Changing a minibinder's side chains against a bacterial PIN domain nuclease

A phenylalanine on a strand of the target, a bacterial PIN domain nuclease, offers a binder both a backbone to pair with and an aromatic ring to cover. All structures and outcomes described here were computed, not measured.

Target sequence: MGEQEGSPQYPGPSEFYVVVTRKIPKPLEPGRAREIVESLLYWDMVVNDPEAVLEAIDLSEKHRLSFWDALVVQAAVVAGAEVLFSEDLNPGQVIEGVRVENPF

Starting minibinder, 93 residues: PRRVLLVWRVEEEGLTLSVLLTLNEDGTVTPQISVQAPPSISPRGLRIILEFVEIAIDVVEEHNEELDPSVTLESIARRIFRRFKRFLRRLRQ

The binder's first strand paired with the target's strand from E82 to that phenylalanine, F85. Its second helix covered target F85, P103 and F104, while its third strand and first helix met a surface including target I36, L40 and W43. Each variant was compared with the template, the best design up to that point.

1. L50F/R78V came out behind in the prediction. In the first helix, phenylalanine extended the leucine's contact with target I24 to F16, V19 and V20. In the second, valine stayed against target F85 and P103 but lost the arginine's hydrogen bonds to the backbone of N102 and P103. That loss may have outweighed the added packing, though neither change was tested alone.

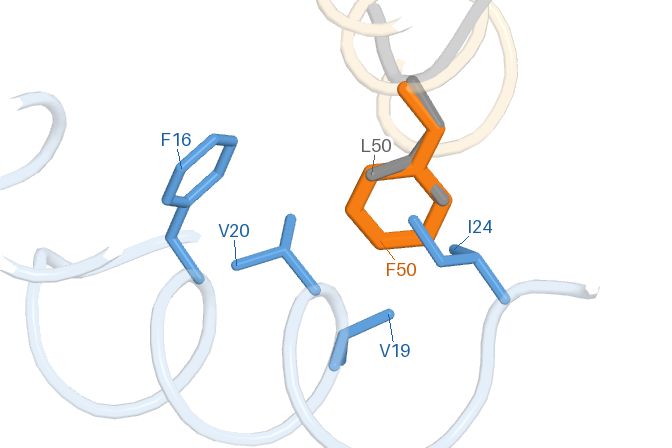
L50F with target F16, V19, V20 and I24, showing the old side chain in gray, the new one in orange and target residues in blue. Dashes in these pictures mark polar contacts in a single prediction; the text goes by what most predictions agree on, which may be fewer bonds.

2. P1R left predicted binding essentially unchanged. The terminal proline had rested on target E82 and V83, whereas arginine found no lasting partner. Binder R2 traded a backbone hydrogen bond for a salt bridge with target E82, perhaps compensating.

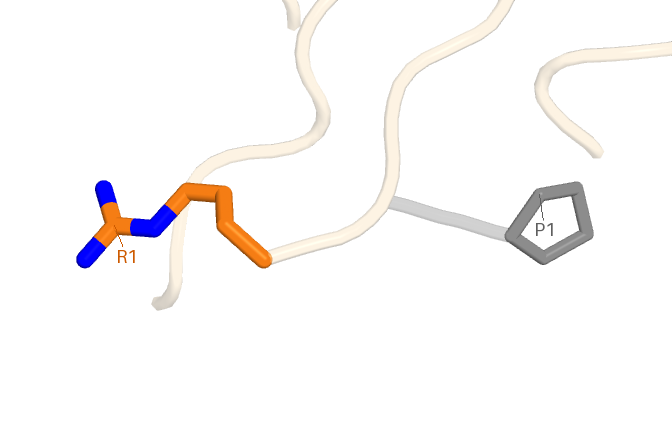
P1R, with the old binder laid onto the new pose and no target residue near enough to draw.

3. R2H/L20F was about level with the template by the score. Histidine kept the backbone hydrogen bond to target E82, which needs no particular side chain. On the second strand, phenylalanine reached beyond target A79 to W43, A75 and A76, while binder R9 lost its salt bridge to target D88. Broader contact brought no net gain.

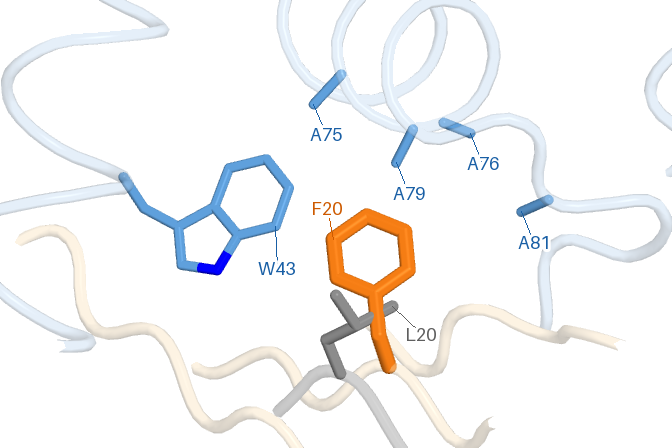
L20F with target W43, A75, A76, A79 and A81.

4. With R3V/F81Q, the modelled interface deteriorated. Valine preserved strand pairing with target E82 but lost the arginine's hydrogen bond to the backbone of A79. In the second helix, glutamine still met target P103 and F104 but no longer F85. Losing that aromatic contact was a plausible cost, although the two changes were not separated.

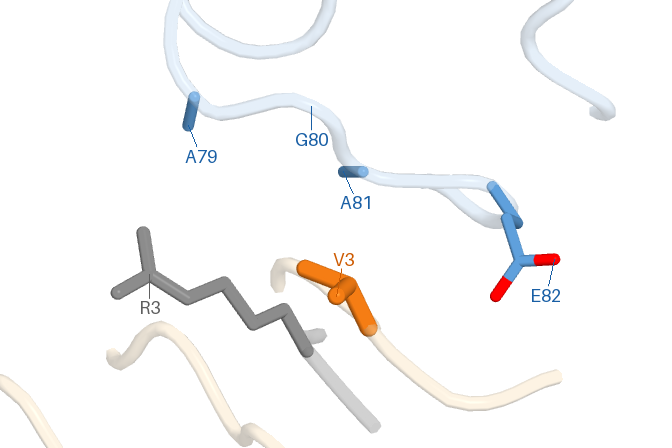
R3V with target A79, G80, A81 and E82.

5. P39L/V53Y made no appreciable difference to the prediction. Either residue at loop position 39 only grazed the region around target Y10. Tyrosine in the first helix added target E35 to the existing I36 contact, but binder I57 and E61 both let go of target R32, possibly cancelling any benefit.

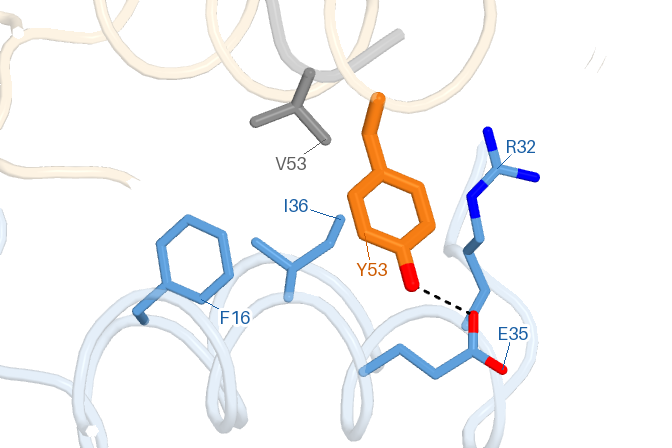
V53Y with target F16, R32, E35 and I36.

6. A77K reduced predicted binding. This second-helix position lay against target F85 before and after, but binder R78 lost contact with that ring, W8 with target F104, and E74 with target R99. A long, charged side chain probably crowded a spot that suited alanine.

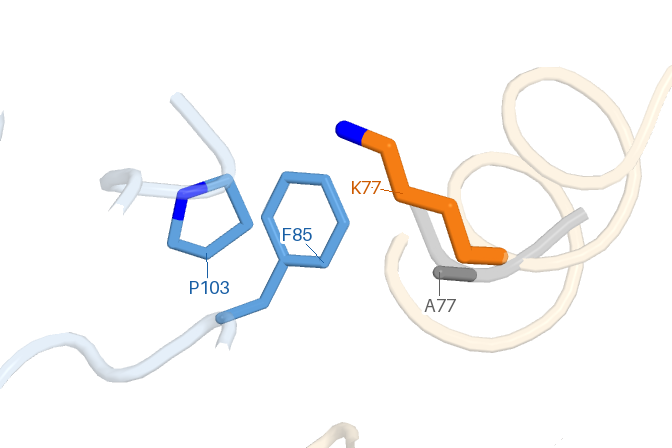
A77K with target F85 and P103.

7. L6D was inferior by the score. Both side chains only brushed target F85, yet contacts at the binder's N terminus rearranged, with P1 leaving target E82 and V83. Aspartate is a poor strand former and may have unsettled the first strand.

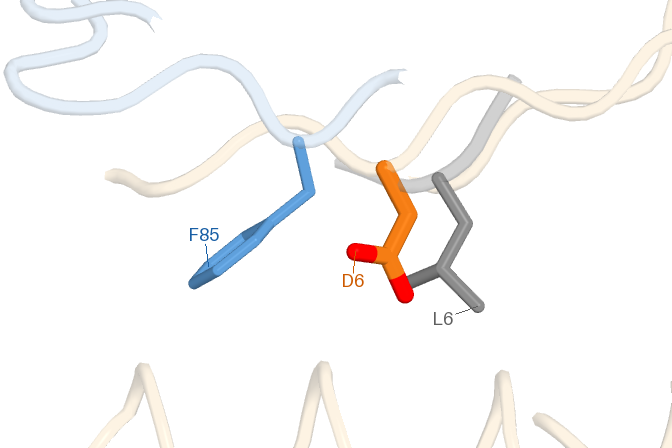
L6D with target F85.

8. L5A/P43A came out ahead in the prediction and became the template. Alanine at position 5 kept the backbone pairing with target V83 and F85, exchanging the leucine's contacts with A75, A76 and L84 for one with W43. Binder S18 gained a hydrogen bond to that tryptophan, and binder V7 reached target S86. The smaller side chain may have let the sheet settle differently. However, binder position 43 in the first helix, previously without a partner, now skimmed target P8 and could also have contributed.

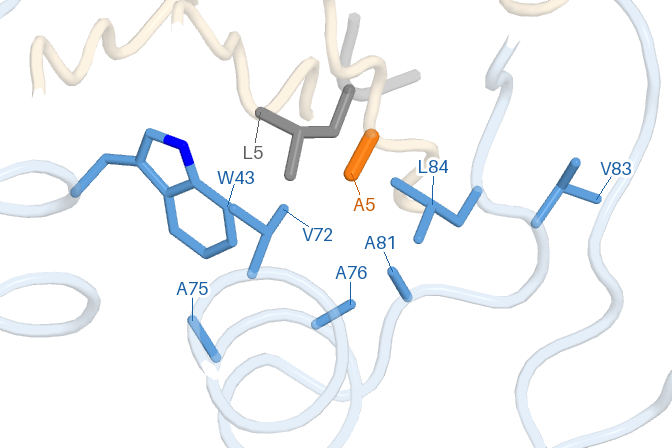
L5A with target W43, V72, A75, A76, A81, V83 and L84.

9. T16V/V19I made the modelled interface deteriorate sharply. On the second strand, valine at 16 pressed against target W68 and L71, where threonine had only grazed W68 and V72. Isoleucine at 19 lost a faint contact with target W43, and the whole binder shifted. Either change could have disturbed how the sheet sat.

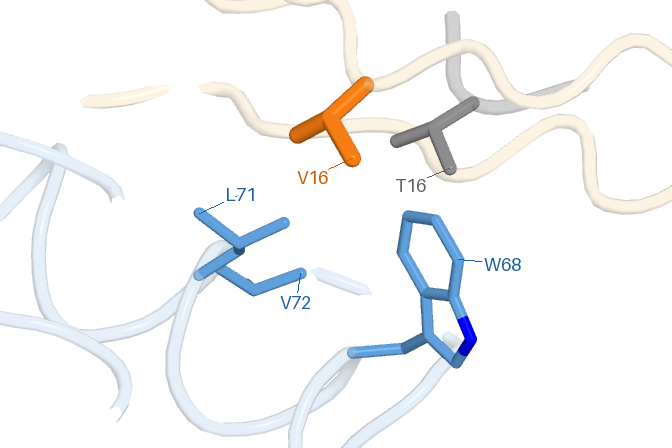
T16V with target W68, L71 and V72.

10. After L6F, predicted binding stayed about the same. Phenylalanine made fuller contact with target F85 than leucine had, and binder S18 reached target V72. Together with L6D, this suggested that the position tolerated hydrophobic residues better than an acid, without rewarding extra bulk.

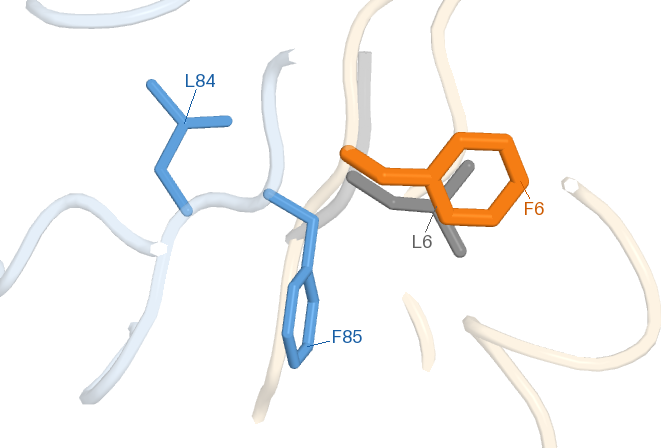
L6F with target L84 and F85.

11. R2M/V53I roughly tied with the template in the prediction. Methionine remained against target E82 but could not form the arginine's salt bridge. Isoleucine kept target I36 and added F16. The two effects were either minor or offsetting.

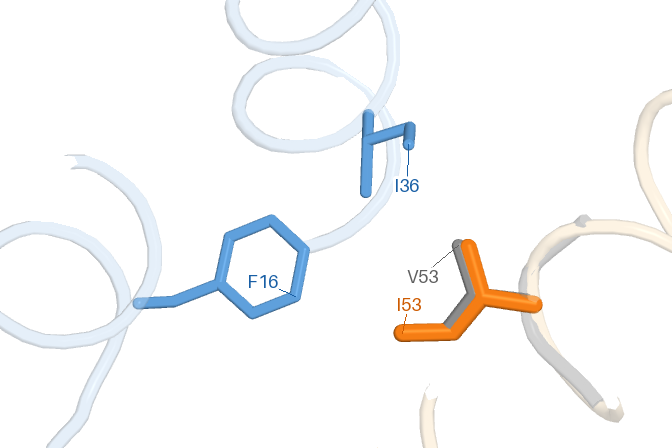
V53I with target F16 and I36.

12. S34E was far inferior by the score. This third-strand serine had nestled against target W43, D44 and V47, hydrogen bonding to D44. Glutamate retained only the W43 contact, and neighbouring binder I33 lost its backbone bond to target S39. A longer, negative side chain beside an aspartate probably brought both crowding and repulsion.

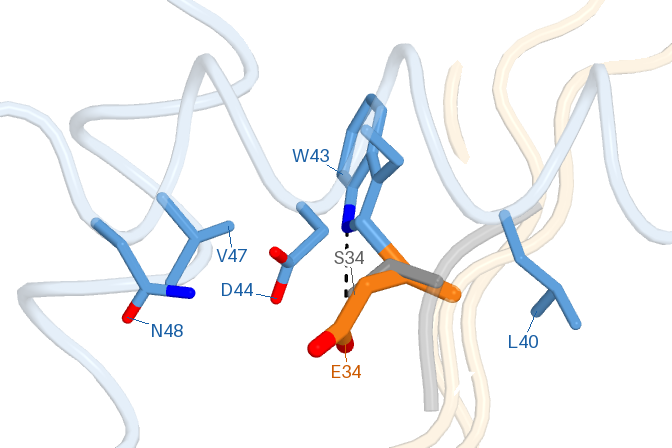
S34E with target L40, W43, D44, V47 and N48.

13. E74L fell behind in the prediction. Leucine in the second helix kept the glutamate's contact with target F85 and added V83. On the third strand, however, binder I33 and V35 lost backbone hydrogen bonds to target S39 and D44. The local hydrophobic gain may have come at the expense of fit elsewhere.

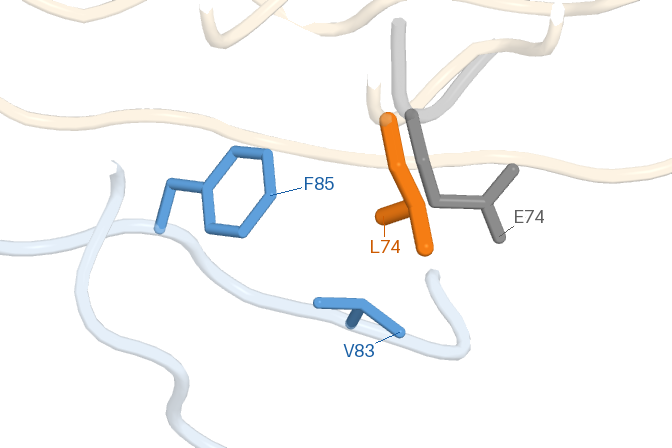
E74L with target V83 and F85.

14. With L50M/R78L, predicted binding was reduced. Methionine exchanged target F16 for V19 while keeping V20 and I24. Leucine at 78 touched target P103 and F104 but gave up the F85 contact, a salt bridge to E101 and a hydrogen bond to the P103 backbone. Arginine's polar contacts again looked useful, although both of its replacements came with a change at 50.

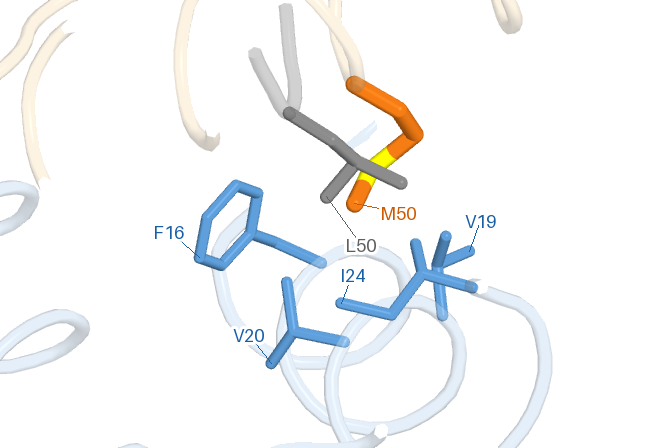
L50M with target F16, V19, V20 and I24.

15. V19E was superior by the score and was carried forward in the template. The second-strand valine had only grazed target W43, and glutamate had no consistent target partner. A few contacts disappeared elsewhere, including the salt bridge from binder E54 to target R32. The contacts did not explain this gain.

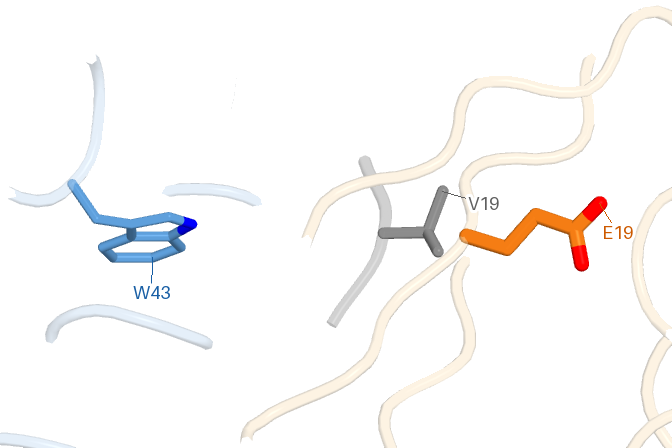
V19E with target W43.

16. A37I caused the modelled interface to deteriorate. In the loop after the third strand, alanine had lightly touched target L40, whereas isoleucine leaned on Y10. No other loss of contact accounted for the result, though a branched residue might have restricted the loop.

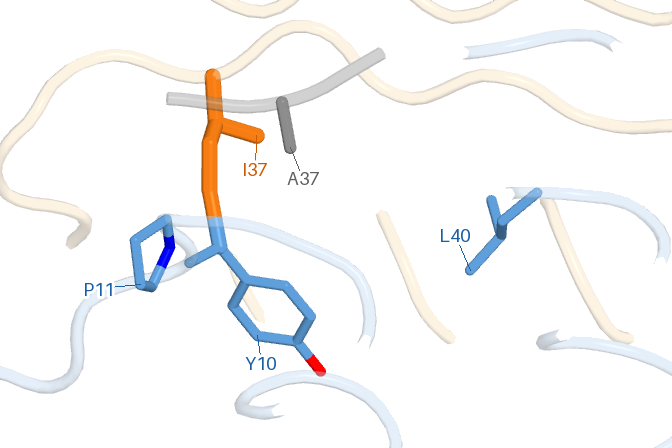
A37I with target Y10, P11 and L40.

17. V4P greatly reduced predicted binding. The first-strand valine had lain across target V83 and F85, and proline held neither. The binder shifted, and its R2 salt bridge and R3 backbone pairing with target E82 were lost, with binder A5 pairing there instead. Proline lacks an amide hydrogen and constrains the backbone, so it probably forced the strand out of register.

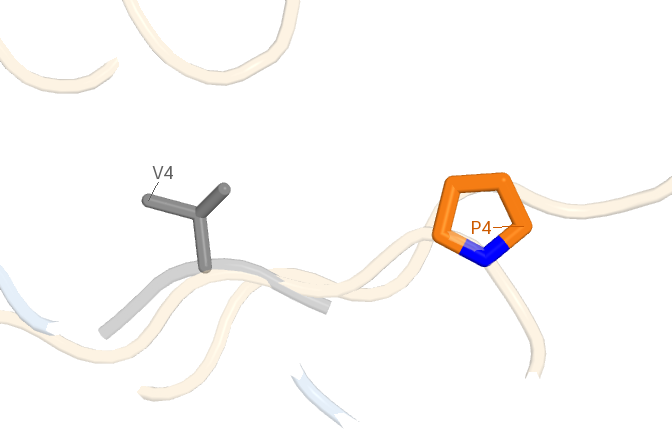
V4P, with the old binder superimposed on the new pose and no target residue close enough to show.

The best design carried L5A/P43A/V19E. It came out far ahead of the start in the prediction, and its interface was modelled with confidence.

Final sequence: PRRVALVWRVEEEGLTLSELLTLNEDGTVTPQISVQAPPSISARGLRIILEFVEIAIDVVEEHNEELDPSVTLESIARRIFRRFKRFLRRLRQ

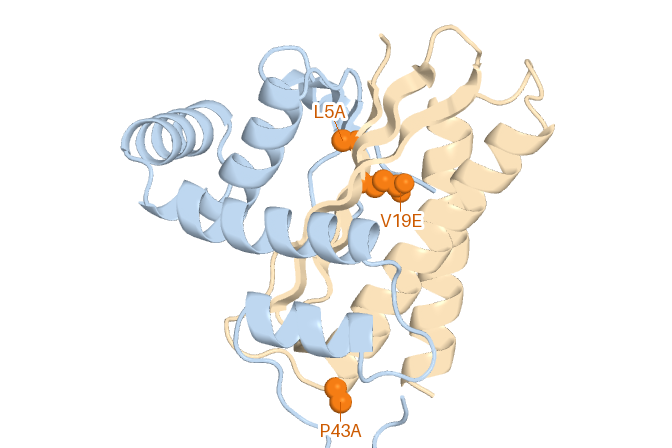
The final complex, with the target in pale blue, the binder in pale orange and the side chains changed by L5A/P43A/V19E as orange spheres.

Against this target, the predictions favored a binder strand paired with target E82, V83 and F85. On the binder, that meant a strand-forming valine at 4, a hydrophobic residue at 6, and a small alanine at 5, which was tested only alongside alanine at 43. Around target F85, P103 and F104, they favored a helix with glutamate at 74, a small residue at 77 and, judging from paired changes, a hydrogen-bonding arginine at 78 and an aromatic ring at 81. Beside target W43 and D44, small, polar serine suited binder position 34. Hydrophobic binder residues at 41, 46, 49, 50 and 53 covered target Y10, F16, I24 and I36, while glutamate was preferred at binder position 19 despite having no steady partner.

The predictions argued against proline at 4 or aspartate at 6 in the pairing strand, glutamate at 34, lysine at 77 and the T16V/V19I pair. Adding hydrophobic bulk for more contact was not enough: variants that did so at binder positions 6, 20, 37, 50 or 53 came out level or behind.